Client: My target is a bacterial bifunctional hydroxymethylpyrimidine kinase/phosphomethylpyrimidine kinase: MRGTRPPVALTIAGVDSGGGAGVSADLATFAAHGVWGTVAVVAVTAQNTLGVQATETLSPALVRAQIASVASDIGVDAAKTGMLATPELVTAVAAAVRELSLSPLVVDPVLTSGHGDALLSADALAVLRDELLPLATVVTPNLDEAAALAGVGPITNRAGMEEAALTVAARGPQVVLVTGGHLKEPAGSPDLLVDDGKPTWLEAPRIDTRHAHGSGCVLSAAICAELARGMDPADACVAGKRFVERAIAAGIPLGAGVGPVDPGWERASG

My starting binder is a nanobody: QVQLVESGGGLVQPGRSLRLSCAASGYTLRYYLTAWYRQAPGKQRELVASIFYAGITYYADSVKGRFTISRDNGKNTVYLQMNSLKPEDTAVYYCNVRSRNYWGQGTQVTVSS

A model of the two together, with the target as the first chain:
Amino acid sequence: MRGTRPPVALTIAGVDSGGGAGVSADLATFAAHGVWGTVAVVAVTAQNTLGVQATETLSPALVRAQIASVASDIGVDAAKTGMLATPELVTAVAAAVRELSLSPLVVDPVLTSGHGDALLSADALAVLRDELLPLATVVTPNLDEAAALAGVGPITNRAGMEEAALTVAARGPQVVLVTGGHLKEPAGSPDLLVDDGKPTWLEAPRIDTRHAHGSGCVLSAAICAELARGMDPADACVAGKRFVERAIAAGIPLGAGVGPVDPGWERASG
Amino acid sequence: QVQLVESGGGLVQPGRSLRLSCAASGYTLRYYLTAWYRQAPGKQRELVASIFYAGITYYADSVKGRFTISRDNGKNTVYLQMNSLKPEDTAVYYCNVRSRNYWGQGTQVTVSS
Repeated sequence: MRGTRPPVALTIAGVDSGGGAGVSADLATFAAHGVWGTVAVVAVTAQNTLGVQATETLSPALVRAQIASVASDIGVDAAKTGMLATPELVTAVAAAVRELSLSPLVVDPVLTSGHGDALLSADALAVLRDELLPLATVVTPNLDEAAALAGVGPITNRAGMEEAALTVAARGPQVVLVTGGHLKEPAGSPDLLVDDGKPTWLEAPRIDTRHAHGSGCVLSAAICAELARGMDPADACVAGKRFVERAIAAGIPLGAGVGPVDPGWERASG
Repeated sequence: QVQLVESGGGLVQPGRSLRLSCAASGYTLRYYLTAWYRQAPGKQRELVASIFYAGITYYADSVKGRFTISRDNGKNTVYLQMNSLKPEDTAVYYCNVRSRNYWGQGTQVTVSS
């Protein structure tokens, strides 16, 4: 009996040698959703639970070639971006998205590593905001990323979170999911979903763990996987949030630093 | 029950214009990327133009400056305005909704003197 073609997702991101974030986390998350994962590597990091020690970017031409190679033969049902590093790479990726009609697209606007290391320059942020965001189906900023994209100061409360999210939504993405993991609120870690301009709060308890490395990558990859499976974007965000909450709760105490979330939480529990 | 219906094709002389329409039922086009593709006899299907949710457009180099994609949300329809047509534009034109990979049946455009 011949099986059907699985849904296919593409991640356009960097490699975390520690395996907790980047393309490794993305592929593990796609696999957990029964989605065939494909990759366009934009950069390689020497990285462990303590931080990022070295980074080397790939040429825009090679990044575009990887995307085209996958799209022209295998096909892509949904794509995501992660760490993009430089303005030139952001522009190259945005051009490829237009030329190959890569949609639905989840943009994870990664500015820093989970350890605070800068991963995207100020010039690259402007290019991401102006060239890539208008092509996005979903954008998944944390509080710092939302503030940066909206051009505002630090977000400290729900009103600021909503204002930033609506500002980002005006840049073109159909859905904005702002994660509020560092918001100083009583007894909670609320996220804000803006769907076609309509805000909805997603309430969740704060998960007490230090091993949350890669949670942003797992979130955006889970959303991308559900989009590849045909779920509507707002529903995909809700499903992705539930998935990543389980992955965070199952965080792995690797190394001496901040360990990763576990996108394989269902297999490991069984 | 998603249906995409292309219309507006026909036989025209070089230098003339045509407007293709892609009308959708059972599906709201404005929320998703919609694209026009074309396939000439003996060739692979190629992307012609696309329009993203935010209204950003893309055009293949071979049609840039001559073709315009647009969307009428009230009619749930995407258009391809094709100006200054050339014999090499002869093809079956297909409408595609990317997120669901739905295709219309195609409409023939023939540019001949």

How does it sit?

Consultant: It has no reliably predicted position, so its contacts are unknown. All structures and binding effects here are computed, not measured. Numbering runs sequentially along each chain, not by an antibody scheme.

Client: Say we put p.Ile56Val into the binder's CDR2 loop and p.Arg98Asp into CDR3. Gain, loss, or no real change?

Consultant: No real change in predicted binding. The placement stays uncertain, and the starting design remains the parent, which each variant builds on and is compared with.

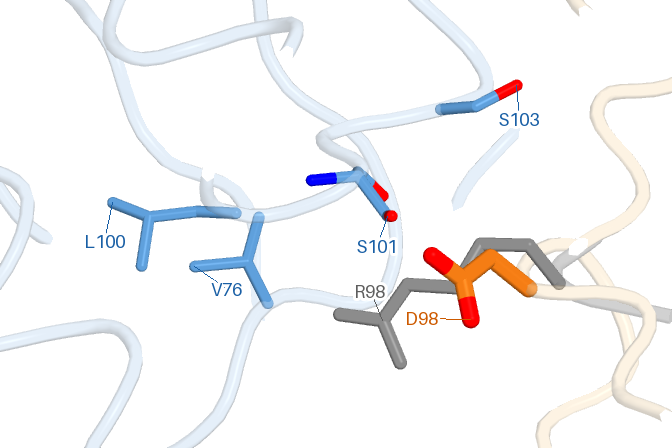
Binder p.Arg98Asp, old side chain gray and new orange, with target Leu100, Ser101 and Ser103 in blue. Throughout, dashed lines are the polar contacts of just the one model drawn; the text counts only contacts that most of the models share.

Client: Does p.Arg30Lys in CDR1, with p.Tyr58Asp in CDR2, raise, lower, or preserve binding?

Consultant: It lowers predicted binding, with no dependable contacts to explain why.

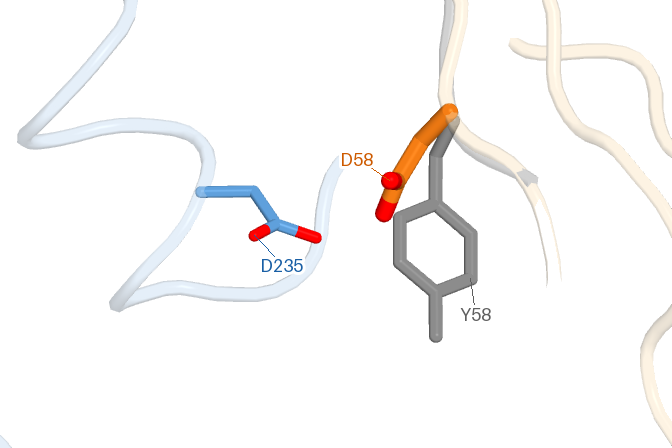
Binder p.Tyr58Asp with target Asp235, the old binder overlaid on the new pose.

Client: Any penalty from p.Phe52Trp, a larger aromatic in CDR2?

Consultant: Yes, a predicted penalty. The bigger ring alone doesn't settle the binder anywhere.

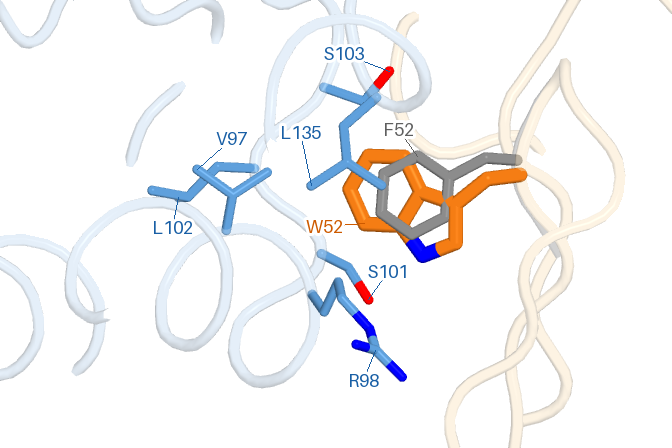
Binder p.Phe52Trp with target Val97, Arg98, Ser101 and Leu135.

Client: Shrinking two side chains, through p.Phe52Val and p.Arg98Gly, would impair recognition. True?

Consultant: True, in the predictions. Without a trustworthy pose, the cause is unclear.

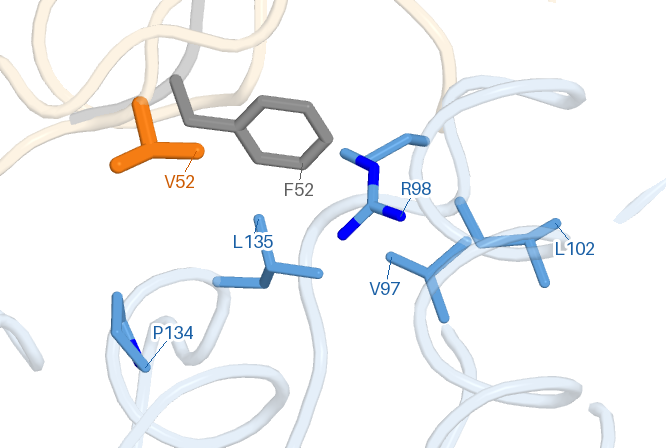
Binder p.Phe52Val with target Val97, Arg98, Pro134 and Leu135.

Client: Suppose we combine CDR1's p.Tyr32Met and p.Leu33Ile with p.Tyr58Lys. Gain, loss, or neither?

Consultant: A computed loss, which can't be pinned on any one change.

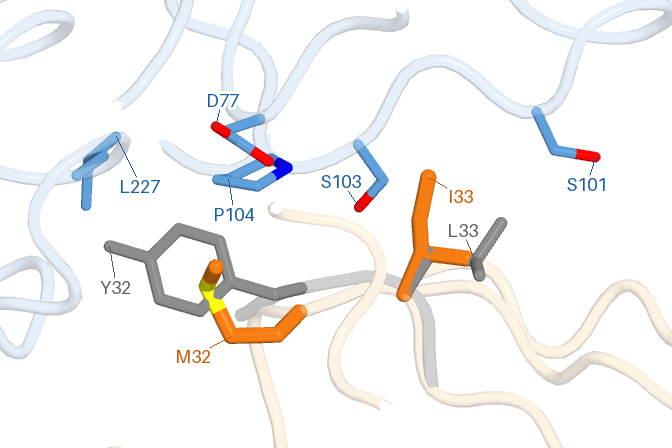
Binder p.Leu33Ile and p.Tyr32Met with target Ser101, Ser103 and Pro104, old binder overlaid.

Client: Do p.Tyr32Ile and CDR3's p.Arg100His strengthen, weaken, or preserve binding?

Consultant: They weaken modelled binding, and the interface remains undefined.

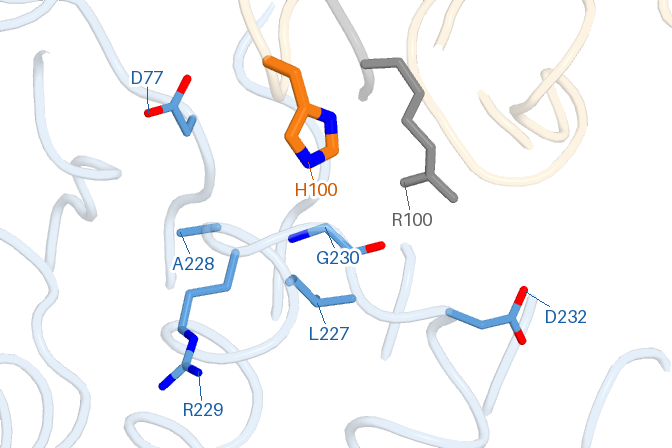
Binder p.Arg100His with target Asp77, Leu227 and Asp232.

Client: Any cost to p.Tyr32Ile, p.Leu33Val and p.Tyr58Phe together?

Consultant: Yes, a cost is predicted. Two hydroxyls and some bulk go, but no reliable structure shows what matters.

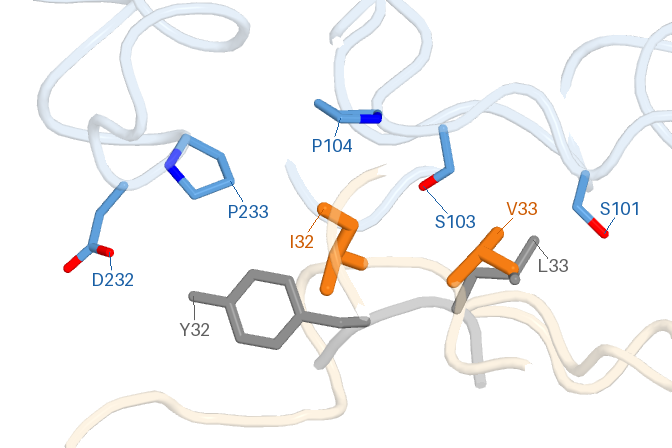
Binder p.Leu33Val and p.Tyr32Ile with target Ser101, Ser103 and Pro233.

Client: True or false: p.Phe52Ile with p.Ile56Val would hurt recognition.

Consultant: True, recognition is expected to suffer. Where this variant sits is unresolved.

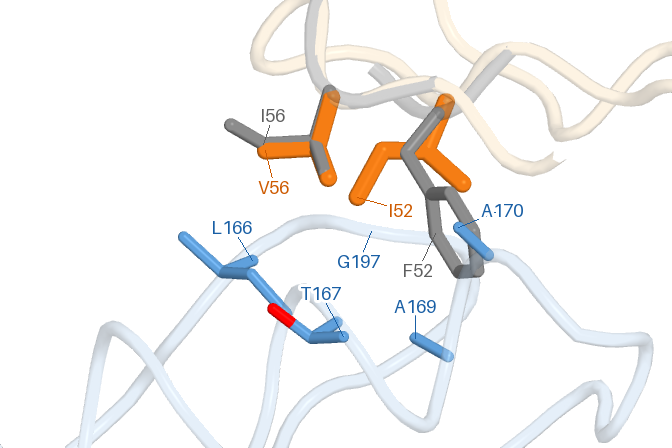
Binder p.Phe52Ile and p.Ile56Val with target Leu166, Ala169 and Ala170, old binder overlaid.

Client: Say we introduce p.Arg30Phe, p.Tyr31Gln and p.Phe52Val. Gain, loss, or little difference?

Consultant: A predicted loss, again without contacts firm enough to interpret.

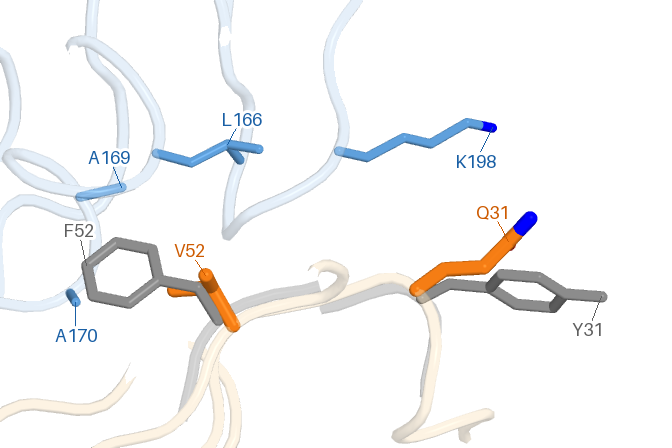
Binder p.Phe52Val and p.Tyr31Gln with target Leu166, Ala169 and Lys198, old binder overlaid.

Client: Does p.Phe52Val alone raise, lower, or preserve binding?

Consultant: It lowers computed binding. Valine appears to serve this parent less well than phenylalanine, for no visible structural reason.

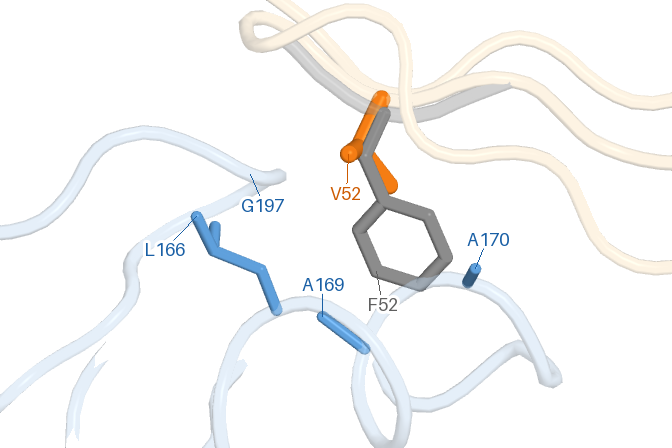
Binder p.Phe52Val with target Leu166, Ala170 and Gly197, old binder overlaid.

Client: Any penalty from p.Tyr58Phe, which removes just a hydroxyl?

Consultant: Yes, a modelled penalty. The hydroxyl may be useful, though no partner can be assigned to it. The starting design is still the parent.

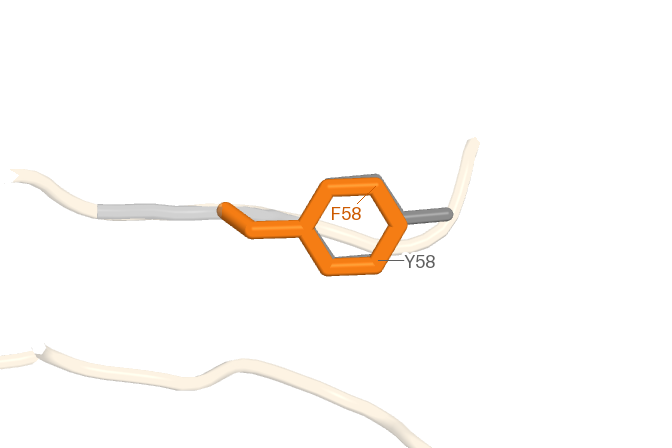
Binder p.Tyr58Phe, old binder overlaid, with no target residue near enough to draw.

Client: Pairing p.Phe52Trp with its CDR2 neighbor p.Tyr53Arg would impair recognition. True?

Consultant: Not true; predicted recognition improves greatly, and this variant becomes the parent. A defined pose emerges, with Trp52 lying against target Val97, Arg98, Ser101, Ser103 and Leu135. Binder Arg53 forms a salt bridge with target Asp196, hydrogen-bonds to the backbone of target Gly172 and rests against target Gln174.

Since tryptophan alone does worse, arginine's polar contacts probably anchor the loop where the broad indole ring can pack. No variant shows whether arginine alone would suffice.

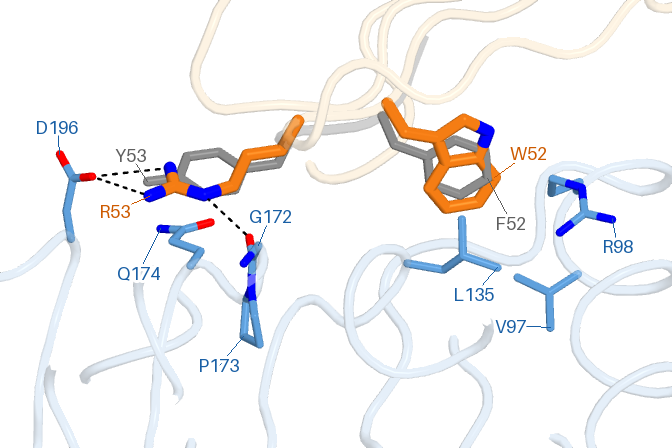
Binder p.Phe52Trp and p.Tyr53Arg with target Val97, Arg98, Leu135, Gly172, Gln174 and Asp196.

Client: Now suppose we add p.Tyr32Arg, p.Ile56Val and p.Arg98Asp. What do the old residues touch, and do we gain, lose, or stay level?

Consultant: In the parent, Tyr32 grazes target Gln174, Ile56 sits against target Pro134 and Leu135, and binder Arg98 leans on target Ser103. The prediction is a gain, so all three changes carry forward.

Binder Arg32 skims target Gln174 and Pro233, Val56 keeps only target Leu135, and Asp98 brushes target Ser103 and Pro104. Binder Arg100 also loses its salt bridge to target Asp232. These lighter contacts don't explain the gain. The changes at 56 and 98 are about neutral together in the starting design, but that different background can't establish Arg32 as the cause.

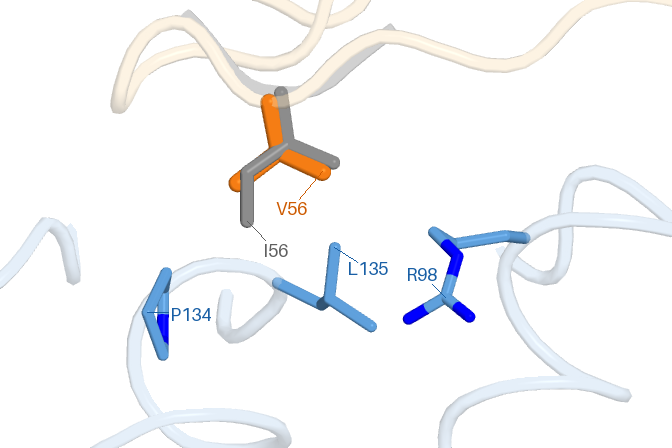
Binder p.Ile56Val with target Arg98, Pro134 and Leu135.

Client: Would p.Tyr58Ile with p.Asp98Tyr raise, lower, or preserve binding?

Consultant: The parent's Tyr58 lies against target Arg98 and Glu99, while its Asp98 lightly meets target Ser103 and Pro104. The pair lowers predicted binding sharply, so the parent stays. The variant has no dependable pose. Perhaps isoleucine can't replace the flat ring at 58, or tyrosine crowds position 98; the two effects can't be separated.

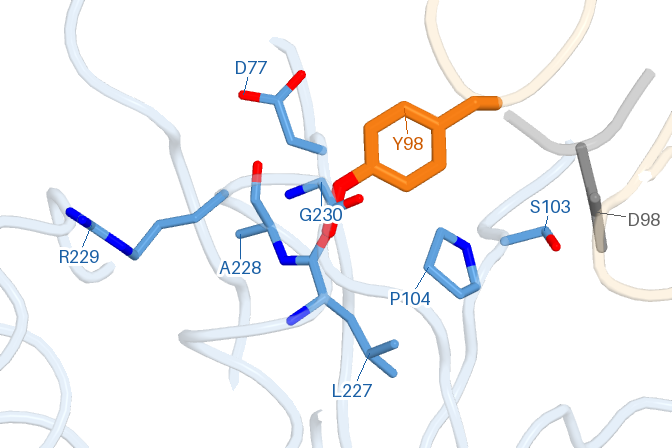
Binder p.Asp98Tyr with target Asp77, Ser103, Pro104 and Leu227.

Client: Any penalty from p.Tyr31Leu in CDR1?

Consultant: The parent's Tyr31 rests against target Asp196. No penalty is predicted; it's a bonus, and the change is kept. Leu31 maintains that contact, and binder Arg32 now sits more fully against target Pro233. The smaller, nonpolar leucine may let the loop settle closer.

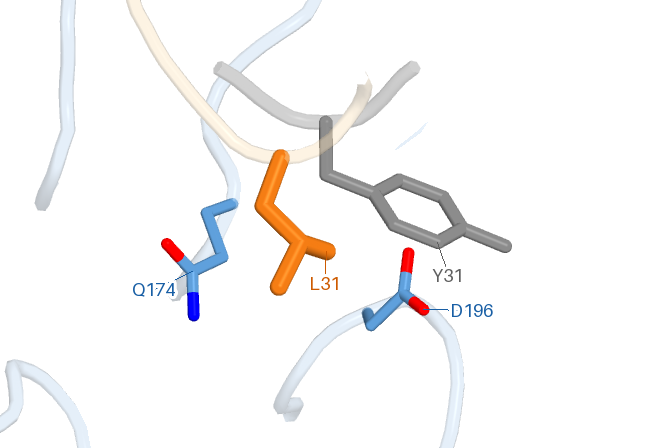
Binder p.Tyr31Leu with target Gln174 and Asp196.

Client: Which design is best overall?

Consultant: The one carrying p.Tyr31Leu, p.Tyr32Arg, p.Phe52Trp, p.Tyr53Arg, p.Ile56Val and p.Arg98Asp. It has a confidently modelled interface and is predicted to bind far better than the start: QVQLVESGGGLVQPGRSLRLSCAASGYTLRLRLTAWYRQAPGKQRELVASIWRAGVTYYADSVKGRFTISRDNGKNTVYLQMNSLKPEDTAVYYCNVDSRNYWGQGTQVTVSS

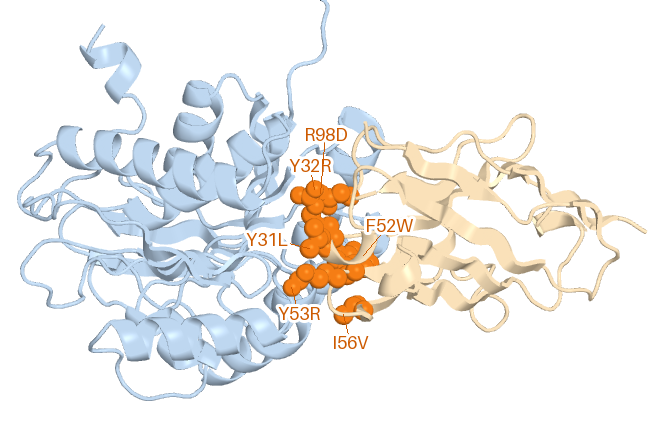
The final complex, target pale blue and binder pale orange, with side chains that differ from the start as orange spheres.

Client: So what does this target want from a binder?

Consultant: Above all, the predictions favor a CDR2 pair: a large aromatic, Trp52, against target Val97, Arg98 and Leu135, and a long, positive hydrogen-bond donor, Arg53, reaching target Asp196 and Gly172. Beside them, the binder's small nonpolar Ala54 and Val56 cover target Pro134 and Leu135, and its aromatic Tyr58 meets target Arg98 and Glu99.

In CDR1, they favor leucine over tyrosine at 31, next to Arg30's salt bridge with target Asp196. Binder Arg32 packs against target Pro233, and Leu33 against target Ser101 and Ser103. CDR3 supplies polar residues for hydrogen bonds: Asp98 to target Ser103, and Ser99 and Arg100 to the backbones of target Ser101 and Leu227. Most of these roles rest on modelled contacts rather than isolated changes.

The predictions discourage replacing Tyr58, especially together with a bulky ring at binder position 98. They also disfavor valine or isoleucine at 52, or tryptophan there without Arg53, though that evidence comes from variants with no settled pose.